Side-chain edits in a minibinder against phosphoribosyl-AMP cyclohydrolase

Our target is phosphoribosyl-AMP cyclohydrolase from Bacillota: MSNITEKEIQEAQNAWGNAIIEIGNRYRNQEDYQAYTKEVVPTLYAFGERDVLFKPTRASVVPFRTNLDEALSYFAGSGVVAEDVGFALQLWHNIRFENFKVIHDGNTAFAMGHYFFTDYNSYDELKVEYTMGYYRNEEGALKLFVHHSSFPFVPNN

Our starting design is an 86-residue minibinder: DREEYIAQVRLLPKIEDVVRRVPGASADEVIERITRKMTPEEAKRLLDTLLKIAEAVKGFGEYGKLIEAYKKAMERRYEELLRAAQ

Modelled complex:
Amino acid sequence: MSNITEKEIQEAQNAWGNAIIEIGNRYRNQEDYQAYTKEVVPTLYAFGERDVLFKPTRASVVPFRTNLDEALSYFAGSGVVAEDVGFALQLWHNIRFENFKVIHDGNTAFAMGHYFFTDYNSYDELKVEYTMGYYRNEEGALKLFVHHSSFPFVPNN
Amino acid sequence: DREEYIAQVRLLPKIEDVVRRVPGASADEVIERITRKMTPEEAKRLLDTLLKIAEAVKGFGEYGKLIEAYKKAMERRYEELLRAAQ
Repeated sequence: MSNITEKEIQEAQNAWGNAIIEIGNRYRNQEDYQAYTKEVVPTLYAFGERDVLFKPTRASVVPFRTNLDEALSYFAGSGVVAEDVGFALQLWHNIRFENFKVIHDGNTAFAMGHYFFTDYNSYDELKVEYTMGYYRNEEGALKLFVHHSSFPFVPNN
Repeated sequence: DREEYIAQVRLLPKIEDVVRRVPGASADEVIERITRKMTPEEAKRLLDTLLKIAEAVKGFGEYGKLIEAYKKAMERRYEELLRAAQ
């Protein structure tokens, strides 16, 4: 039971970003992106190992996605949750993380900060806020068990 | 059916992203940004999708009007991309 290092968190975050980009690549190339999403998401999130709290950025009708099928729907638009368009299918060129603070507690660690999504078409960056909780499983892999993602608050008027 | 739904709703987040970055952007400005790196072939597919969606929702009040505005902007954009390719 070793502490989770900041380097391990960064590697897990990069794996998450690369997975999102790759789902989009497969969609754009008319490949079976749904099958890939079903394969890769369990390597990133602790579904099936422990309870997961997931509130993705663009979910308004069903904001809380605490099972695998609902998370897959969010990323790839499977239709399990009707509102989902597939966040990854928007197409992203790059996803960059900037951790603001990391808290370590035994075999868990929590990072909060910003990630920046570069739109594949416009090259504009989308700035998003996250809190990501990782744990180290019995195989030694880091997986998300908490993921809260939101746009920065914008006051009305 | 499913492809048309995804195409319609995938467009909405891109519109939201542009509007968040450039408050008050016109439909032409939004469409230009969304299509900046598109080939004429990609743009044609998007236009065809918007034509189908606009027809399907034309009786849906404000939503139908919004989609019609983006369709018209996309028609203008596609003509621009074709001229640029010649």

At the site, the target offers nonpolar V85 and L89, polar Q90, positively charged R58, and a stretch running from acidic D119 to acidic D124. The binder lays its first helix across this surface, with further contacts from its second helix and the following loop. All structures and binding effects here are computed, and would need experiments to confirm them.

1. We begin with V to Y at position 22, a loop site with no lasting target contact. The edit is predicted to be damaging. The mutant cannot be placed reliably on the target, so contacts offer no explanation.

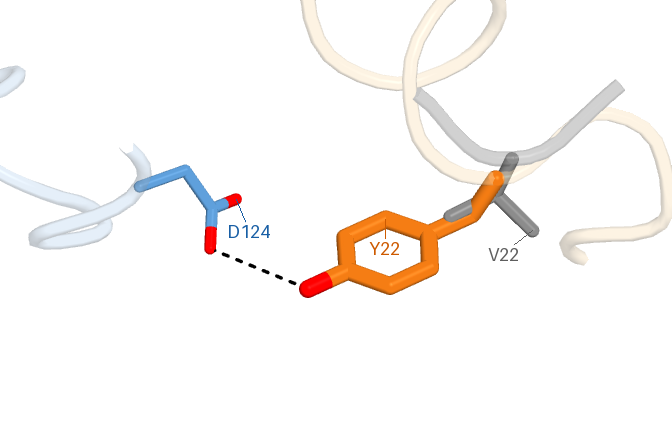
V to Y at position 22 near target D124, with the old side chain gray, the new one orange and the target blue. These views use one predicted model apiece and draw its polar contacts as dashes; the description keeps to bonds found in a majority of the models.

2. Next comes R to I at position 10, in the first helix, where arginine rests against target Y27 and hydrogen-bonds to it. This is predicted to be advantageous, and the mutant becomes the parent sequence. Isoleucine meets target V85, L89 and Q90. Covering that largely nonpolar patch probably outweighs losing both the Y27 contact and a salt bridge from binder E16 to target R58.

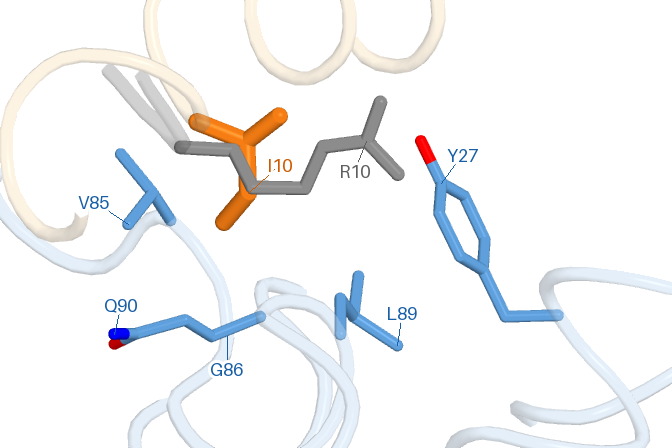
R to I at position 10, with target Y27, V85, L89 and Q90.

3. One turn along, we have K to Q at position 14. The lysine lies against target Q90, hydrogen-bonds to its backbone and forms a salt bridge with target D119. The predicted effect is damaging. Glutamine keeps only the packing, suggesting that lysine's charge and reach matter.

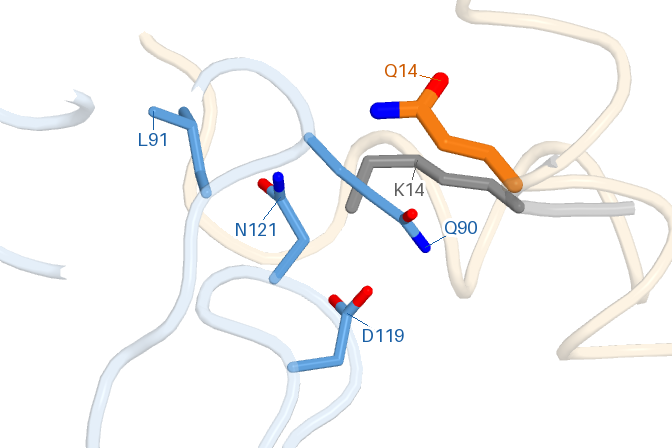
K to Q at position 14, with target Q90, D119 and N121.

4. Now consider R to N at position 36. This loop arginine touches target S122, bonds to its backbone and pairs with target D124. The edit is predicted to be tolerated, with little change, and the parent sequence stays. Asparagine packs and hydrogen-bonds at target N121 instead, apparently an even trade.

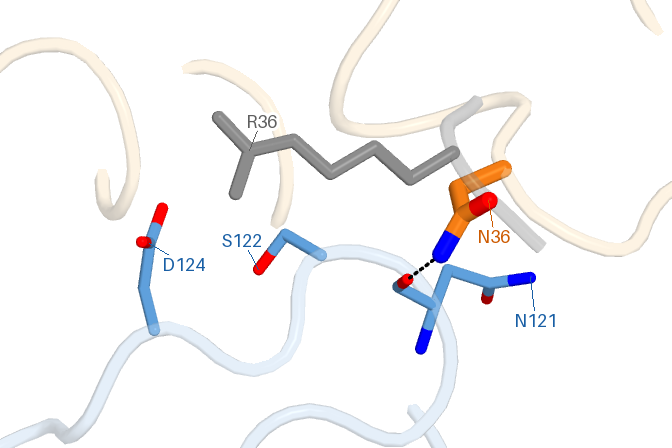
R to N at position 36, with target N121, S122 and D124.

5. This mutant combines K to G at position 14 with K to G at position 37. The first lysine engages target Q90 and D119; the second, in a loop, touches target N121 and Y123. Together the edits are predicted to be severely damaging. No dependable bound arrangement emerges. Lost side chains and glycine's flexibility could both contribute.

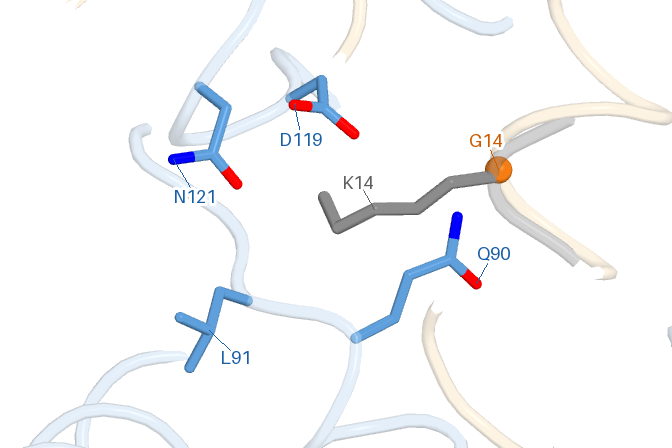
K to G at position 14, overlaid on the parent sequence's pose, with target Q90, D119 and N121.

6. Another pair is R to K at position 21 and K to L at position 37. The first-helix arginine forms a salt bridge with target D124, while the lysine contacts target N121 and Y123. The combination is predicted to be damaging. Its placement is uncertain, and we cannot assign the cost to either edit.

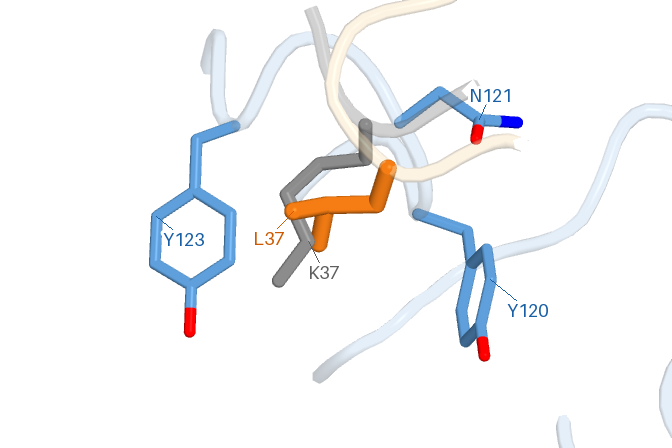
K to L at position 37, with target Y120, N121 and Y123.

7. At the start of the first helix comes R to D at position 2. Arginine hydrogen-bonds to the backbone of target G77 and D84 and touches G79. We get a damaging prediction. Aspartate holds no steady contact, and binder I6 loses its packing too. A short acid presumably cannot replace a long hydrogen-bond donor.

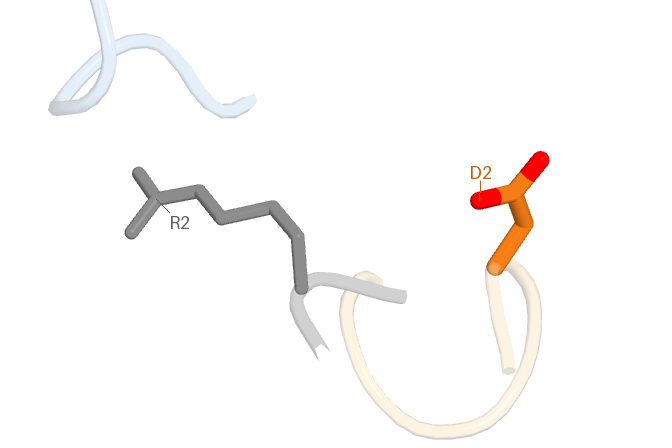
R to D at position 2, with the old binder overlaid on the new pose and no target residue near enough to draw.

8. Now take K to A at position 14, replacing only the lysine that engages target Q90 and D119. This is predicted to be severely damaging. The complex is too uncertain to read, but a methyl group can supply neither the salt bridge nor the side-chain hydrogen bond, which probably explains the loss.

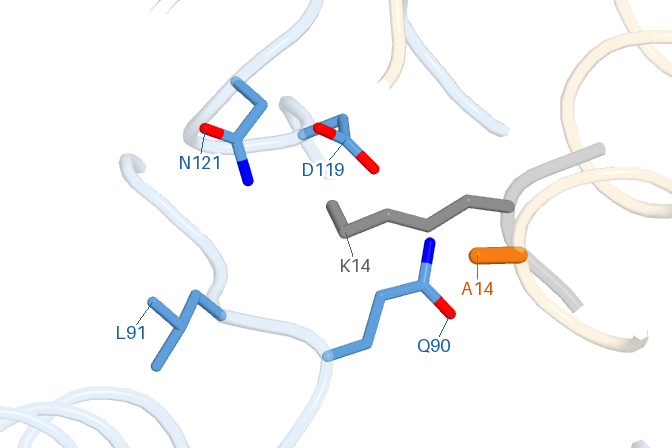
K to A at position 14, with target Q90, D119 and N121.

9. With I to V at position 10, we edit the residue lying against target V85, L89 and Q90. The change is predicted to be damaging. No reliable binding geometry results; perhaps valine, one carbon smaller, fills the patch less well.

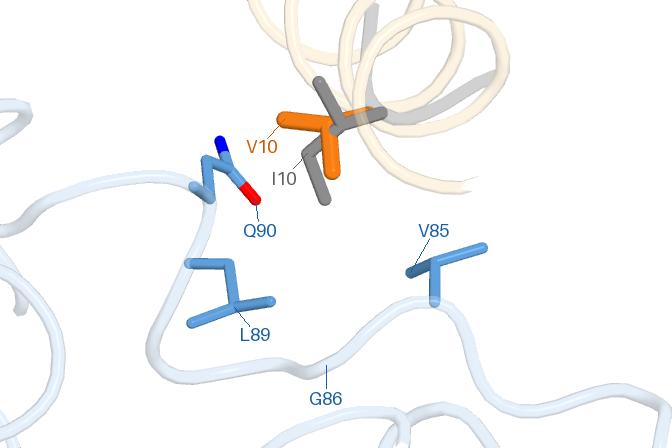
I to V at position 10, with target V85, L89 and Q90.

10. Next is R to G at position 2, where arginine reaches target G77, G79 and D84. The predicted effect is severely damaging. The mutant has no trustworthy placement. As with aspartate, the likely cost is the loss of arginine's hold on the target loop's backbone.

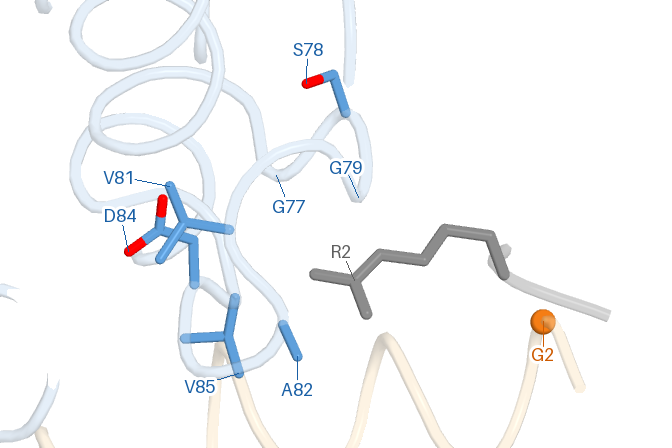
R to G at position 2, overlaid on the parent sequence's pose, with target G77, G79, A82 and D84.

11. Consider I to N at position 6, where the first helix leans on target G77 and L89. This edit is predicted to be damaging. Asparagine gains a hydrogen bond to the G77 backbone, which seems a poor exchange for nonpolar packing.

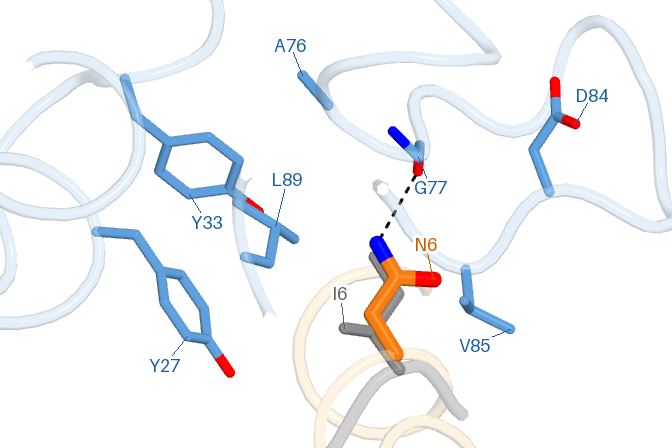
I to N at position 6, with target G77, V85 and L89.

12. Further along that helix is P to W at position 13, where proline touches target R58. This is predicted to be strongly advantageous, giving us a new parent sequence. Tryptophan spans target R58 and V85, and binder Y5 and I6 also settle against V85, with I6 leaving its earlier partners. The broad ring probably covers more surface, and removing proline may steady the helix.

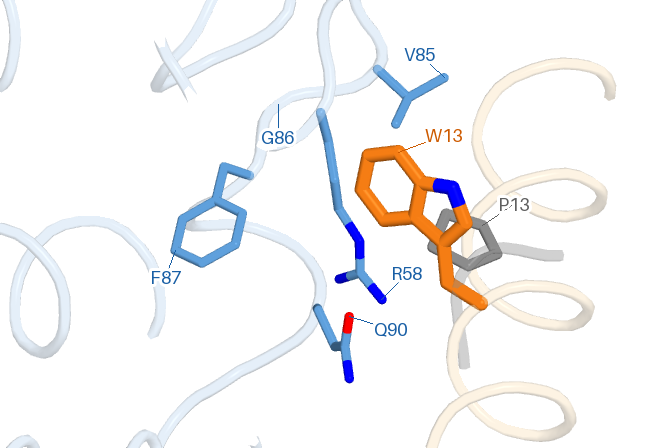
P to W at position 13, with target R58, V85, F87 and Q90.

13. Here R to I at position 21 accompanies V to Y at position 22. Arginine rests against target D124, while valine has no regular partner. The pair is predicted to be advantageous, and both enter the parent sequence. Both new residues touch D124, tyrosine adding a hydrogen bond, and binder R20 gains contact with target F151. Tyrosine alone was predicted to be damaging in mutant 1, so its effect may depend on its neighbor or the intervening edits, or the gain may come from isoleucine.

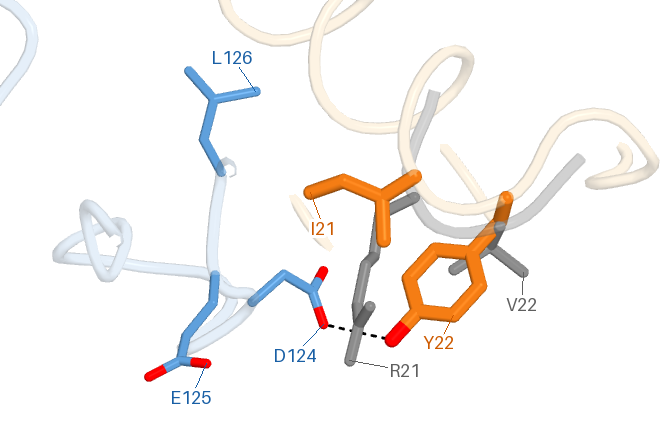
R to I at position 21 and V to Y at position 22, with target D124, E125 and L126.

14. In the second helix we have R to Y at position 33. Arginine makes a salt bridge with target D124 and a backbone-to-backbone hydrogen bond with target S122. The edit is predicted to be damaging. Tyrosine only grazes target N121, S122 and D124, suggesting that a positive charge suits this spot better.

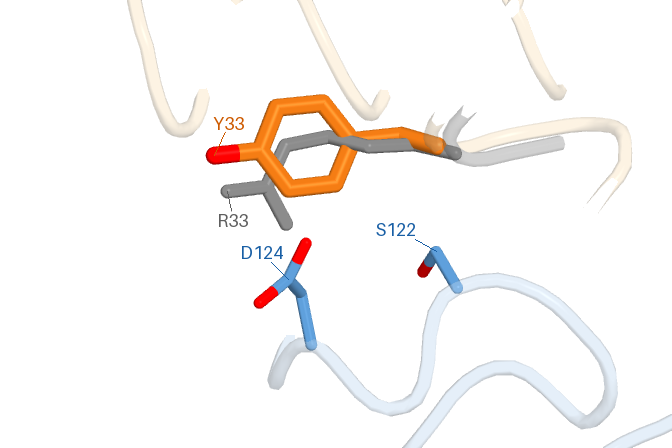
R to Y at position 33, with target S122 and D124.

15. Back in the first helix, V to F at position 9 joins I to Y at position 10. Valine contacts target V85, and isoleucine now contacts target L89 and Q90. The predicted result is severely damaging. The rings retain V85 and L89, but position 10 loses Q90. They may be too bulky here, though neither is tested alone.

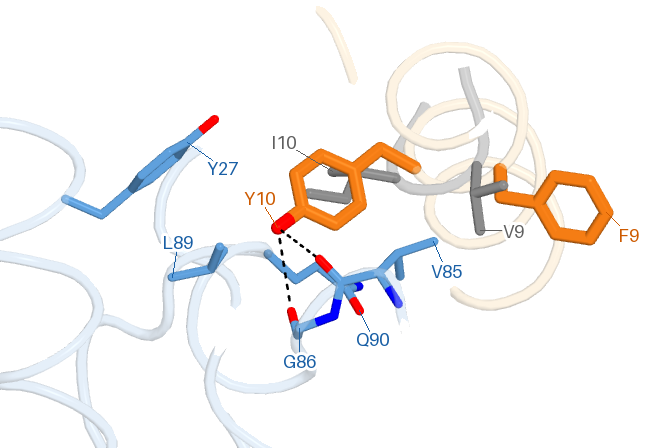
V to F at position 9 and I to Y at position 10, with target V85, L89 and Q90.

16. This mutant pairs I to L at position 6 with K to Y at position 14. Isoleucine touches target V85; lysine engages target Q90, D119 and N121. These edits are predicted to be severely damaging. Leucine keeps V85 and tyrosine keeps Q90, but the links from position 14 to D119 and N121 disappear. The missing charge is a plausible cause, given the other edits there, although leucine may contribute.

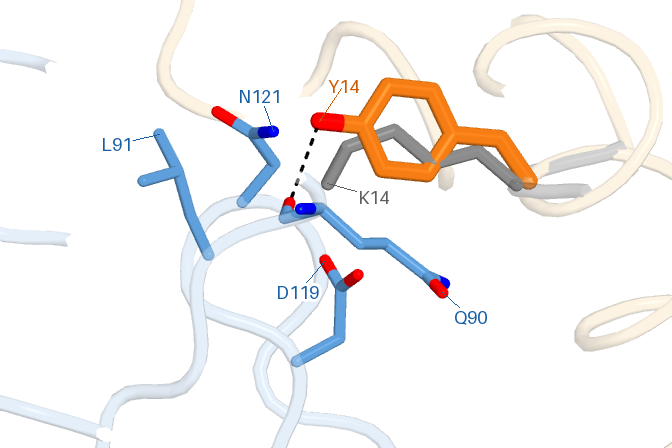
K to Y at position 14, with target Q90, D119 and N121.

17. Now take R to K at position 36 with M to W at position 38, both in a loop. Arginine hydrogen-bonds with target N121 and S122, while methionine just brushes N121. The pair is predicted to be damaging. Lysine hardly reaches S122, and tryptophan remains marginal at N121. The lost bonds may be responsible, but the edits are not separated.

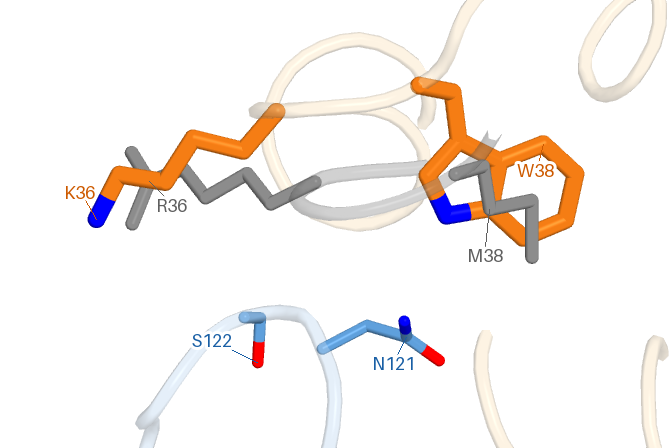
R to K at position 36 and M to W at position 38, with target N121 and S122.

The best design overall is mutant 13, which carries I10, W13, I21 and Y22. Its interface is modelled with confidence, and it is predicted to be far better than the start.

Here is its sequence: DREEYIAQVILLWKIEDVVRIYPGASADEVIERITRKMTPEEAKRLLDTLLKIAEAVKGFGEYGKLIEAYKKAMERRYEELLRAAQ

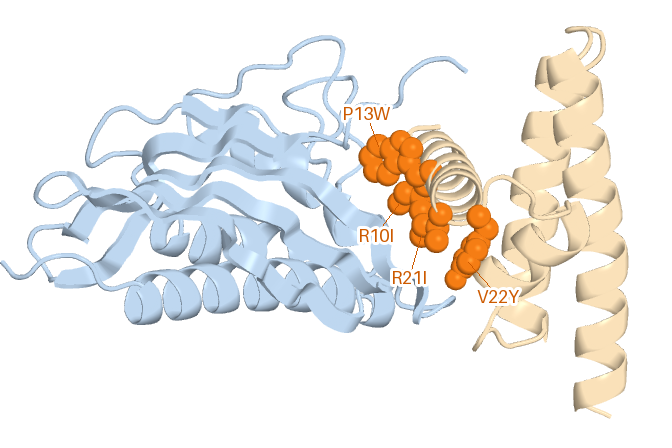
The whole final complex, with the target pale blue, the binder pale orange and side chains that differ from the start as orange spheres.

So what does this target want? Against target V85 and L89, the predictions favor a nonpolar helical face made of binder Y5, I6, V9 and I10, with a broad ring at position 13 reaching both target V85 and R58. Around that face they favor positive side chains: binder R2 for the target loop's backbone, K14 for target D119, and R33 for target D124. Binder I21 and Y22 are favored as a pair beside D124, and position 36 accepts arginine or asparagine. Binder D17 also pairs with target R58 in the model, though no edit tests it.

The predictions disfavor removing the charge at binder positions 2, 14 or 33, putting polar asparagine at 6, shortening the isoleucine at 10, or placing aromatic rings at 9 and 10 together.